User: How does an antibody grip a surface where prolines and oily side chains lie between an arginine and a cluster of glutamates? That is the problem posed by this site on a DUF2249 domain-containing protein from Alphaproteobacteria.

Target: MSSEVPGSSWQDADGLHVDTRGLHPPDPMVAILWHIGRPGQFGPITAYFDRNPIFLLPELEELGWRYEYAMCEPDGVRLILRAAT

Starting Fv: VH: EVQLVESGGGLVQPGGSLRLSCAASGFTLSWFSMNWVRQAPGKGLEWVGEIKSEFRGGTTHYAESVKGRFTISRDDSKNSLYLQMNSLKTEDTAVYYCARDDRLKIGPEGNDEPYGPWGQGTTVTVSS VL: DIVMTQTPLSLSVTPGQPASISCKSSQSLQNKFGITGLNWVLQKPGQSPQRLIYEASYRVSGVPDRFSGSGSGTDFTLKISRVEAEDVGVYYCMQDYSLITFGQGTKLEIK

Backbone model:
Amino acid sequence: MSSEVPGSSWQDADGLHVDTRGLHPPDPMVAILWHIGRPGQFGPITAYFDRNPIFLLPELEELGWRYEYAMCEPDGVRLILRAAT
Amino acid sequence: EVQLVESGGGLVQPGGSLRLSCAASGFTLSWFSMNWVRQAPGKGLEWVGEIKSEFRGGTTHYAESVKGRFTISRDDSKNSLYLQMNSLKTEDTAVYYCARDDRLKIGPEGNDEPYGPWGQGTTVTVSS
Amino acid sequence: DIVMTQTPLSLSVTPGQPASISCKSSQSLQNKFGITGLNWVLQKPGQSPQRLIYEASYRVSGVPDRFSGSGSGTDFTLKISRVEAEDVGVYYCMQDYSLITFGQGTKLEIK
Repeated sequence: MSSEVPGSSWQDADGLHVDTRGLHPPDPMVAILWHIGRPGQFGPITAYFDRNPIFLLPELEELGWRYEYAMCEPDGVRLILRAAT
Repeated sequence: EVQLVESGGGLVQPGGSLRLSCAASGFTLSWFSMNWVRQAPGKGLEWVGEIKSEFRGGTTHYAESVKGRFTISRDDSKNSLYLQMNSLKTEDTAVYYCARDDRLKIGPEGNDEPYGPWGQGTTVTVSS
Repeated sequence: DIVMTQTPLSLSVTPGQPASISCKSSQSLQNKFGITGLNWVLQKPGQSPQRLIYEASYRVSGVPDRFSGSGSGTDFTLKISRVEAEDVGVYYCMQDYSLITFGQGTKLEIK
């Protein structure tokens, strides 16, 4: 409740990382959408999920973001997110 | 617990106006798109319109039968959804429900939050 | 608008027997991401509607496993493997691929 955005995040040489694993809906989606909505945020963002976030994909497209899978396994999915252009 | 409570229904003459409210609890309204759905006596369900969440620009869409007469709005600070109905017609007589768009999930598999029930509805009667 | 057509519109079933309801859409409900915008909704007598199935085949939490959904593209089916007295009501298919449209409803009765 005291945090404005769920999940955890950190920055390194590869950019922003946002970890949504262990969160319950709507929090994984809220976390990603909050970060990509920050002024000046264009990616790359590495996003971590417990499963394939297929409901996120149309949201990204509508918001002008591209995605690619860095890892897609039954027990974990990693996406790399970038603003288009 | 997710709950939606509609209110503001009543009897109104053709050409009149009425404002319905939908009070949300158990979740933060601002992240969700919301819908109004109605059911005329003895008839099926009919979609009335939607309002998108804030991060989708808060845009609205309406069924052709109500376009230009009905306006959906939201007040996220009060966790409330509204339906302003103007130029009412007898065919607008119905029970009106609000419903949350539950697609704010990451995928269909797994232990996702249950879809919330619809509200109990509020009855609008348009007659002379 | 996407038109949703249900058959049959009325169904009378002996308890313990299966039931099947068909829903056809005027266009494909599957988007390029593989998401199918087809849902099944039940309205029991005197109650508000409740969702049973989303994305054509996934049961909402708490829905008994005797309910199953199937289909893709434009043709969808709801099946109840063993109808119980509590299953009476009106069943609607509902598309949320583009805005929302309901089928006409199928009234399920126990005979």

Advisor: It has to cover the nonpolar surface while leaving the charges with water or a partner. Here CDR-H3 lies against target P28, M29 and the stretch from R51 to F55, while CDR-H2 and CDR-L1 reach E59, E61 and E62. All structures and outcomes here are computed, not measured. Binder residues carry VH or VL, and unlabelled residues are the target's. Numbering runs sequentially along each chain.

User: Is VL I35R a gain or a loss for binding?

Advisor: A large predicted loss. In CDR-L1, the isoleucine rests on I54, F55 and P58, and with arginine the complex cannot be placed reliably. A charge probably suits this nonpolar patch poorly. The start remains the parent, the best design so far.

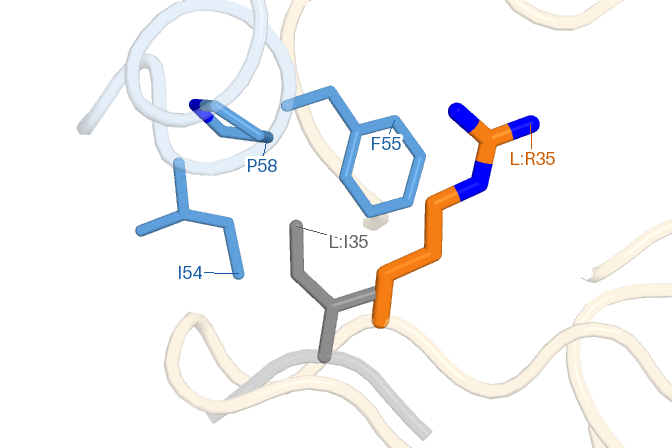
VL I35R beside target I54, F55 and P58, with the old side chain gray, the new one orange and target residues blue. Each close-up shows one of several predicted models, with close polar atoms joined by dashes; the description keeps to bonds found in a majority of the models.

User: Would one expect VH G107P to bind less well than the parent?

Advisor: Yes, weaker binding is expected. This CDR-H3 glycine only grazes R51, N52, I54 and F55, and the proline variant has no dependable pose. Proline's ring may restrict the backbone unfavorably.

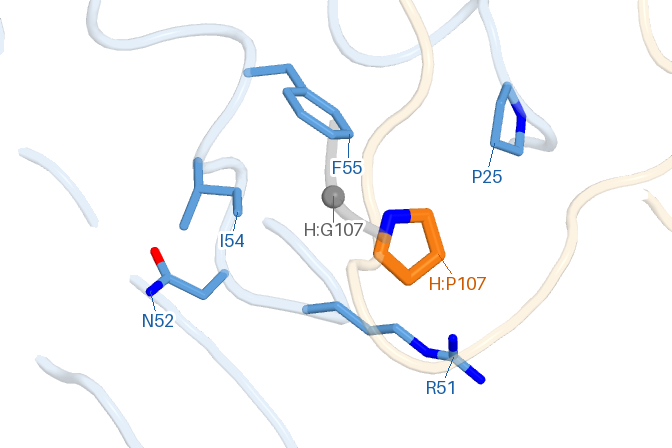
VH G107P with target R51, N52, I54 and F55.

User: Would the Fv bind better or worse after VH I106L?

Advisor: Far better, by prediction, and this becomes the parent. Leucine keeps the isoleucine's contacts with P28, M29, R51 and P53 and its backbone hydrogen bonds to I54 and F55, and also reaches F49. Branching farther from the backbone may fit this pocket better. Elsewhere, VH K52 gains a salt bridge to E62, and VH D112 loses one to R51.

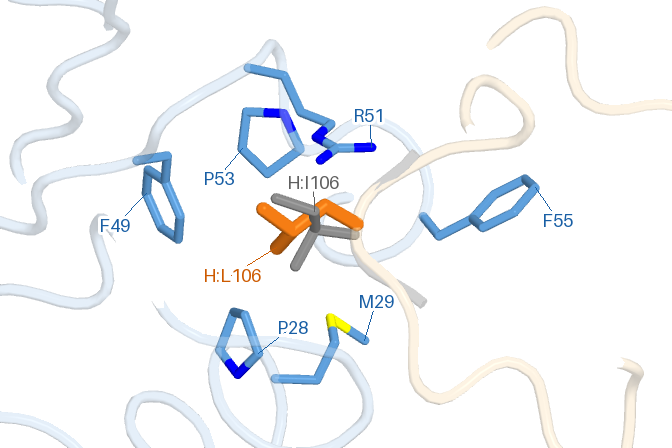
VH I106L among target P28, M29, F49, R51 and P53.

User: What does VH K105A do to binding?

Advisor: Predicted binding weakens. The CDR-H3 lysine lies against P25 and F55, whereas alanine just brushes P25 and P26. Despite some new contacts elsewhere, VH L106 also loses P28 and F49. Lysine's long hydrocarbon stem probably serves as packing surface, and it stays.

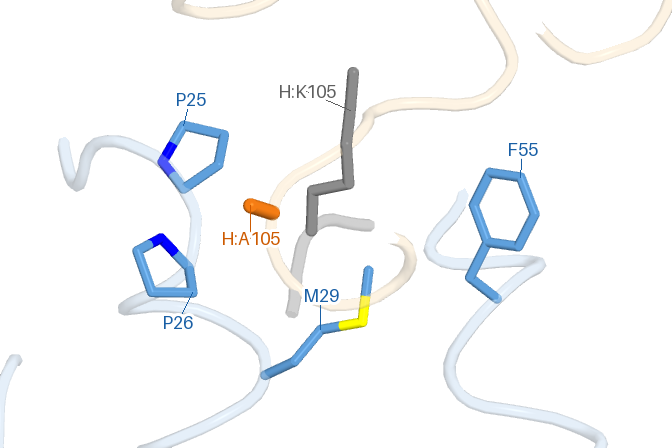
VH K105A near target P25, P26 and F55.

User: Is binding impaired by VH G107V?

Advisor: No, it is predicted to be preserved. Valine adds packing against R51, while VH K52 loses its bridge to E62. There seems to be room for a side chain here, but with no net benefit the parent is unchanged.

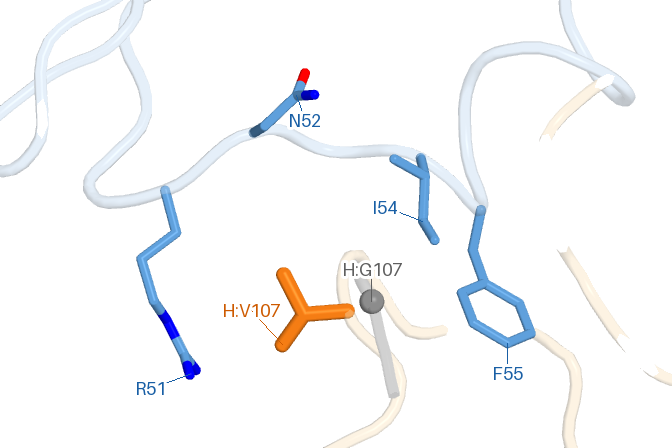
VH G107V with target R51, N52, I54 and F55.

User: True or false: VH L106A binds less tightly than the parent.

Advisor: True, far less tightly in the prediction, and no trustworthy pose emerges. A methyl group is presumably too small to fill leucine's place among P28, M29, F49, R51 and P53.

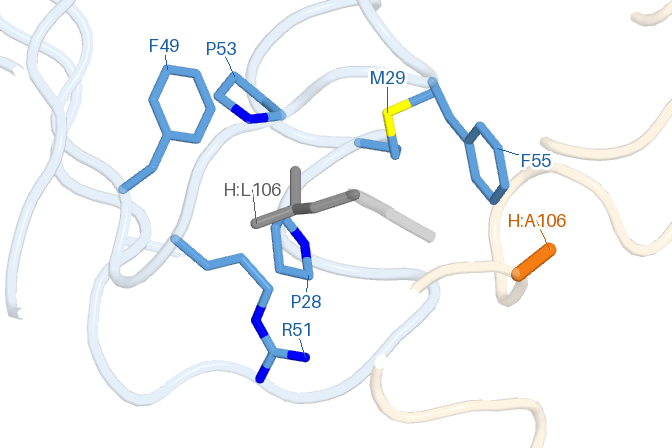
VH L106A laid onto the parent's pose, with target P28, M29, F49 and P53.

User: And is VH L106R a gain or a loss, in your view?

Advisor: Seemingly a large loss in computed binding. Arginine has plenty of length, but would bring a charge into leucine's largely nonpolar pocket. That explanation is an inference, since the variant has no reliable structure to inspect.

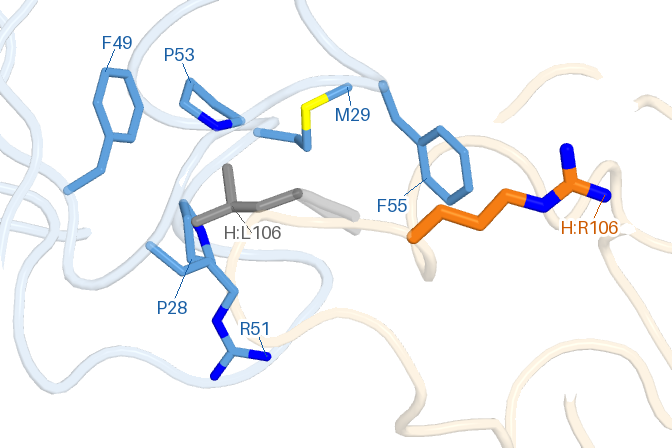
VH L106R laid onto the parent's pose, with target M29, F49, R51 and P53.

User: Should one anticipate weaker binding from VH G107E?

Advisor: No, comparable binding is anticipated. Unlike glycine, glutamate packs against R51 and I54 and forms a salt bridge with R51. However, the VH K52 bridge to E62 and the VL F33 contact with E61 disappear, which may offset the gain. The swap is not kept.

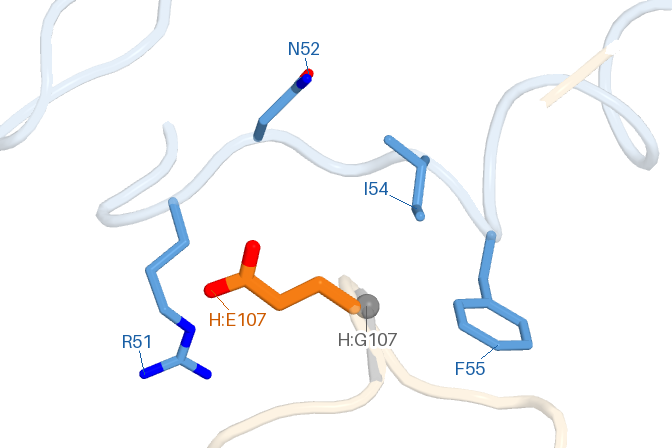
VH G107E beside target R51, N52 and I54.

User: Better or worse after VH L106V?

Advisor: Worse, the prediction suggests. Valine retains both backbone hydrogen bonds and touches P28, F49, R51 and P53, but no longer meets M29. It appears to be too short, so leucine stays.

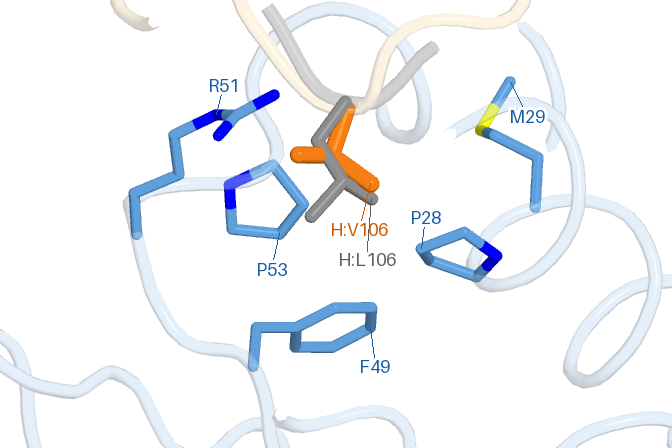
VH L106V among target P28, M29, F49, R51 and P53.

User: What consequence does VH G107Q have?

Advisor: Modelled binding becomes stronger, making this the parent. Glutamine lies along R51 and hydrogen-bonds to the backbone of N52. VH R56 gains packing with E62, VL E55 meets F55, and the VH K52 bridge goes. Valine and glutamate bring those same shifts and also touch R51, so the bond to N52 is the likeliest source of the advantage.

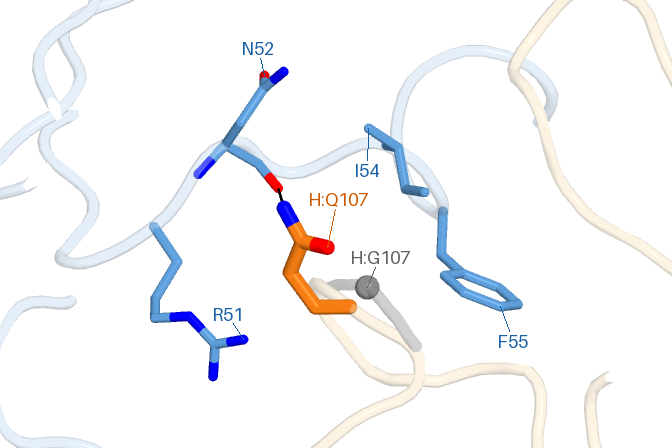
VH G107Q with target R51, N52, I54 and F55.

User: Does VH R56K impair binding?

Advisor: Not at all; predicted binding is enhanced, and the swap joins the parent. In CDR-H2, arginine pairs with E59 and only packs against E62, while lysine forms salt bridges with both. Its compact charged tip may sit better between them. Nearby contacts shift too: VH W31 trades L33 and W34 for P26, and VH F55 gains V30.

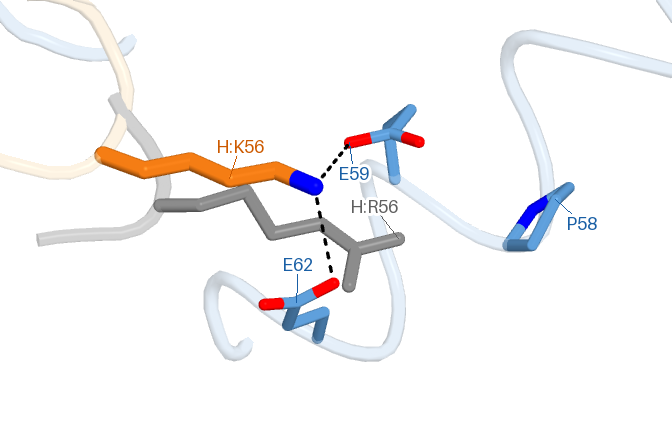
VH R56K near target P58, E59 and E62.

User: True or false: VH P108S loosens the parent's grip.

Advisor: True, and by a large predicted margin. The CDR-H3 proline rests on F55, whereas serine turns to N52 and hydrogen-bonds to its backbone. Although some contacts form elsewhere, VH L106 loses P28 and M29, and VH K105 loses F55. Proline may hold the loop in the shape its neighbors need.

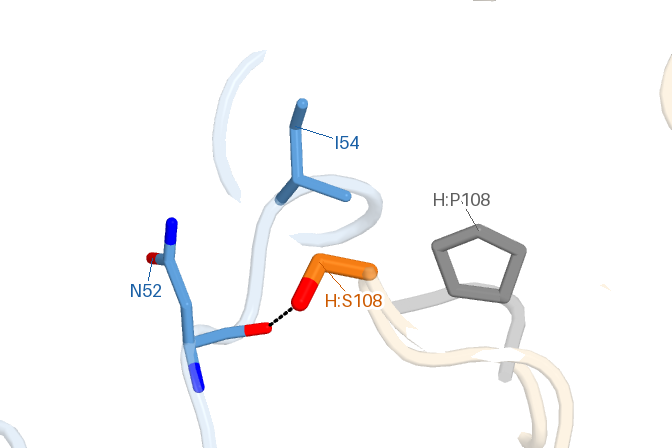
VH P108S with target N52 and I54, the parent laid onto the new pose.

User: Would you call VH P108Y a gain or a loss?

Advisor: A large loss, as modelled. Tyrosine contacts R51 instead of F55, and VH K105 comes away from both P25 and F55. With a small polar residue and a large aromatic one both faring badly, proline's geometry is probably what matters, and it is retained.

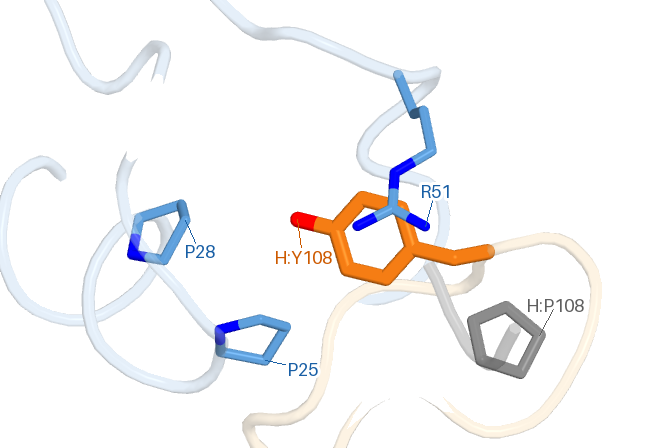
VH P108Y with target P25, P28 and R51, the parent laid onto the new pose.

User: Would one expect VL F33Y to bind less well?

Advisor: No, similar binding is expected. Either ring in CDR-L1 covers L57 and P58, and tyrosine adds a hydrogen bond to E61. That bond may do little more than replace bonds to water. The parent keeps phenylalanine.

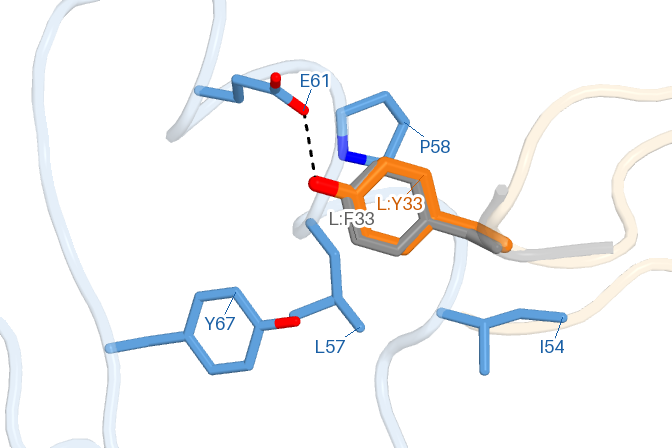
VL F33Y beside target L57, P58 and E61.

User: Would binding be better or worse after VH F32L?

Advisor: Far worse, according to the prediction. The CDR-H1 phenylalanine sits against P26, while leucine finds no stable contact with the target, and VH W31 loses P26 as well. Aromatic faces pack well on proline rings, which may be why another hydrophobic residue is not enough.

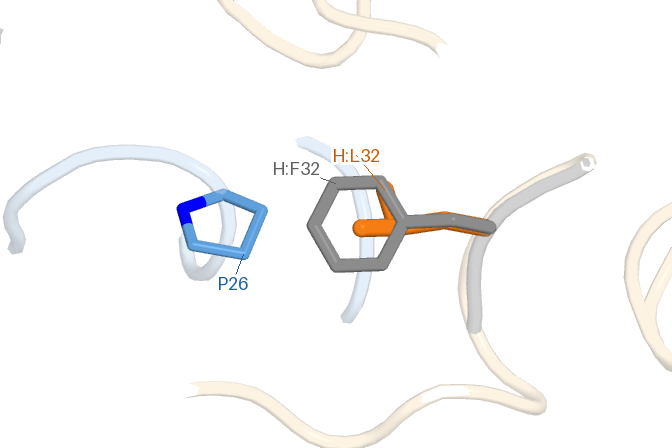
VH F32L beside target P26.

User: What effect does VH L106H have?

Advisor: Computed binding becomes much weaker. Histidine touches only F55, giving up leucine's contacts with P28, M29, F49 and P53 and both backbone hydrogen bonds. VH Q107 also loses its bond to N52. The polar ring seems unable to settle into the pocket.

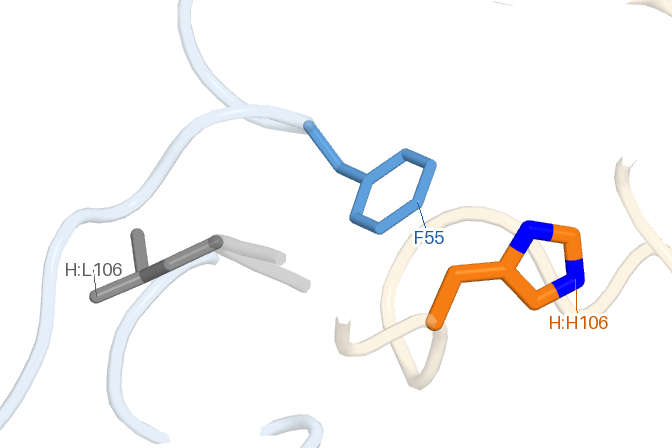
VH L106H with target F55, the parent laid onto the new pose.

User: Is binding impaired by VH L106I?

Advisor: No, it is roughly preserved in the prediction, and the parent stands. Isoleucine keeps M29, P53 and the backbone bonds, loses P28 and F49, and picks up R51. Leucine's large advantage in the starting design thus fades alongside VH Q107 and VH K56. The contacts do not explain why.

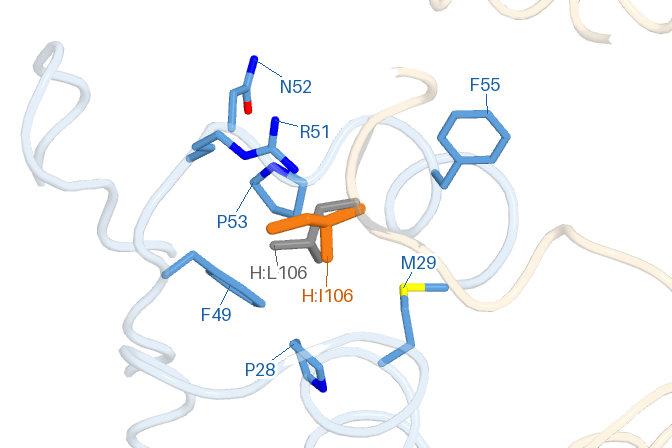
VH L106I among target P28, M29, F49, R51 and P53.

User: Which design comes out best overall?

Advisor: The one carrying VH I106L, VH G107Q and VH R56K, with VL unchanged. It is predicted to bind far better than the start, and its interface is modelled with confidence.

Final Fv: VH: EVQLVESGGGLVQPGGSLRLSCAASGFTLSWFSMNWVRQAPGKGLEWVGEIKSEFKGGTTHYAESVKGRFTISRDDSKNSLYLQMNSLKTEDTAVYYCARDDRLKLQPEGNDEPYGPWGQGTTVTVSS VL: DIVMTQTPLSLSVTPGQPASISCKSSQSLQNKFGITGLNWVLQKPGQSPQRLIYEASYRVSGVPDRFSGSGSGTDFTLKISRVEAEDVGVYYCMQDYSLITFGQGTKLEIK

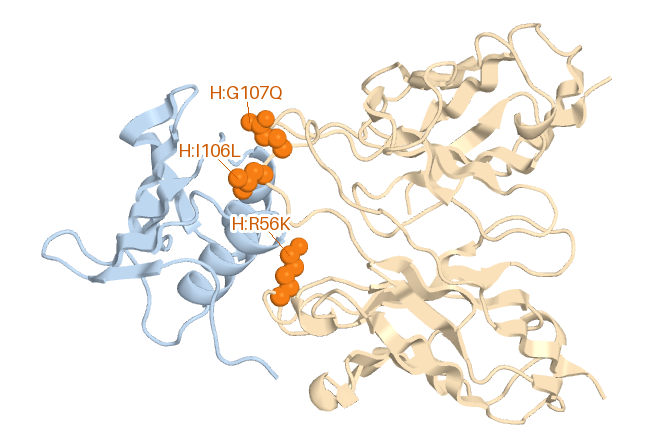
The whole final complex, target pale blue and binder pale orange, with side chains that differ from the start as orange spheres.

User: So what does this target want from a binder?

Advisor: The predictions favor a CDR-H3 that hydrogen-bonds to the backbone of I54 and F55 and places a sizeable aliphatic side chain at VH 106. Leucine serves best there, though isoleucine matches it in one setting. Around it, they favor lysine's long stem at VH 105, glutamine at VH 107 to reach the N52 backbone, and proline at VH 108. Farther out, they favor an aromatic ring at VH 32 against P26, a nonpolar residue at VL 35 against F55 and P58, and lysine at VH 56 between E59 and E62. VL 33 accepts phenylalanine or tyrosine.

They disfavor small, polar or charged residues at VH 106, arginine at VL 35, proline at VH 107, trimming VH K105, and replacing the rings of VH P108 or VH F32. An added hydrogen bond or salt bridge does not by itself promise better predicted binding, especially when the surrounding packing suffers.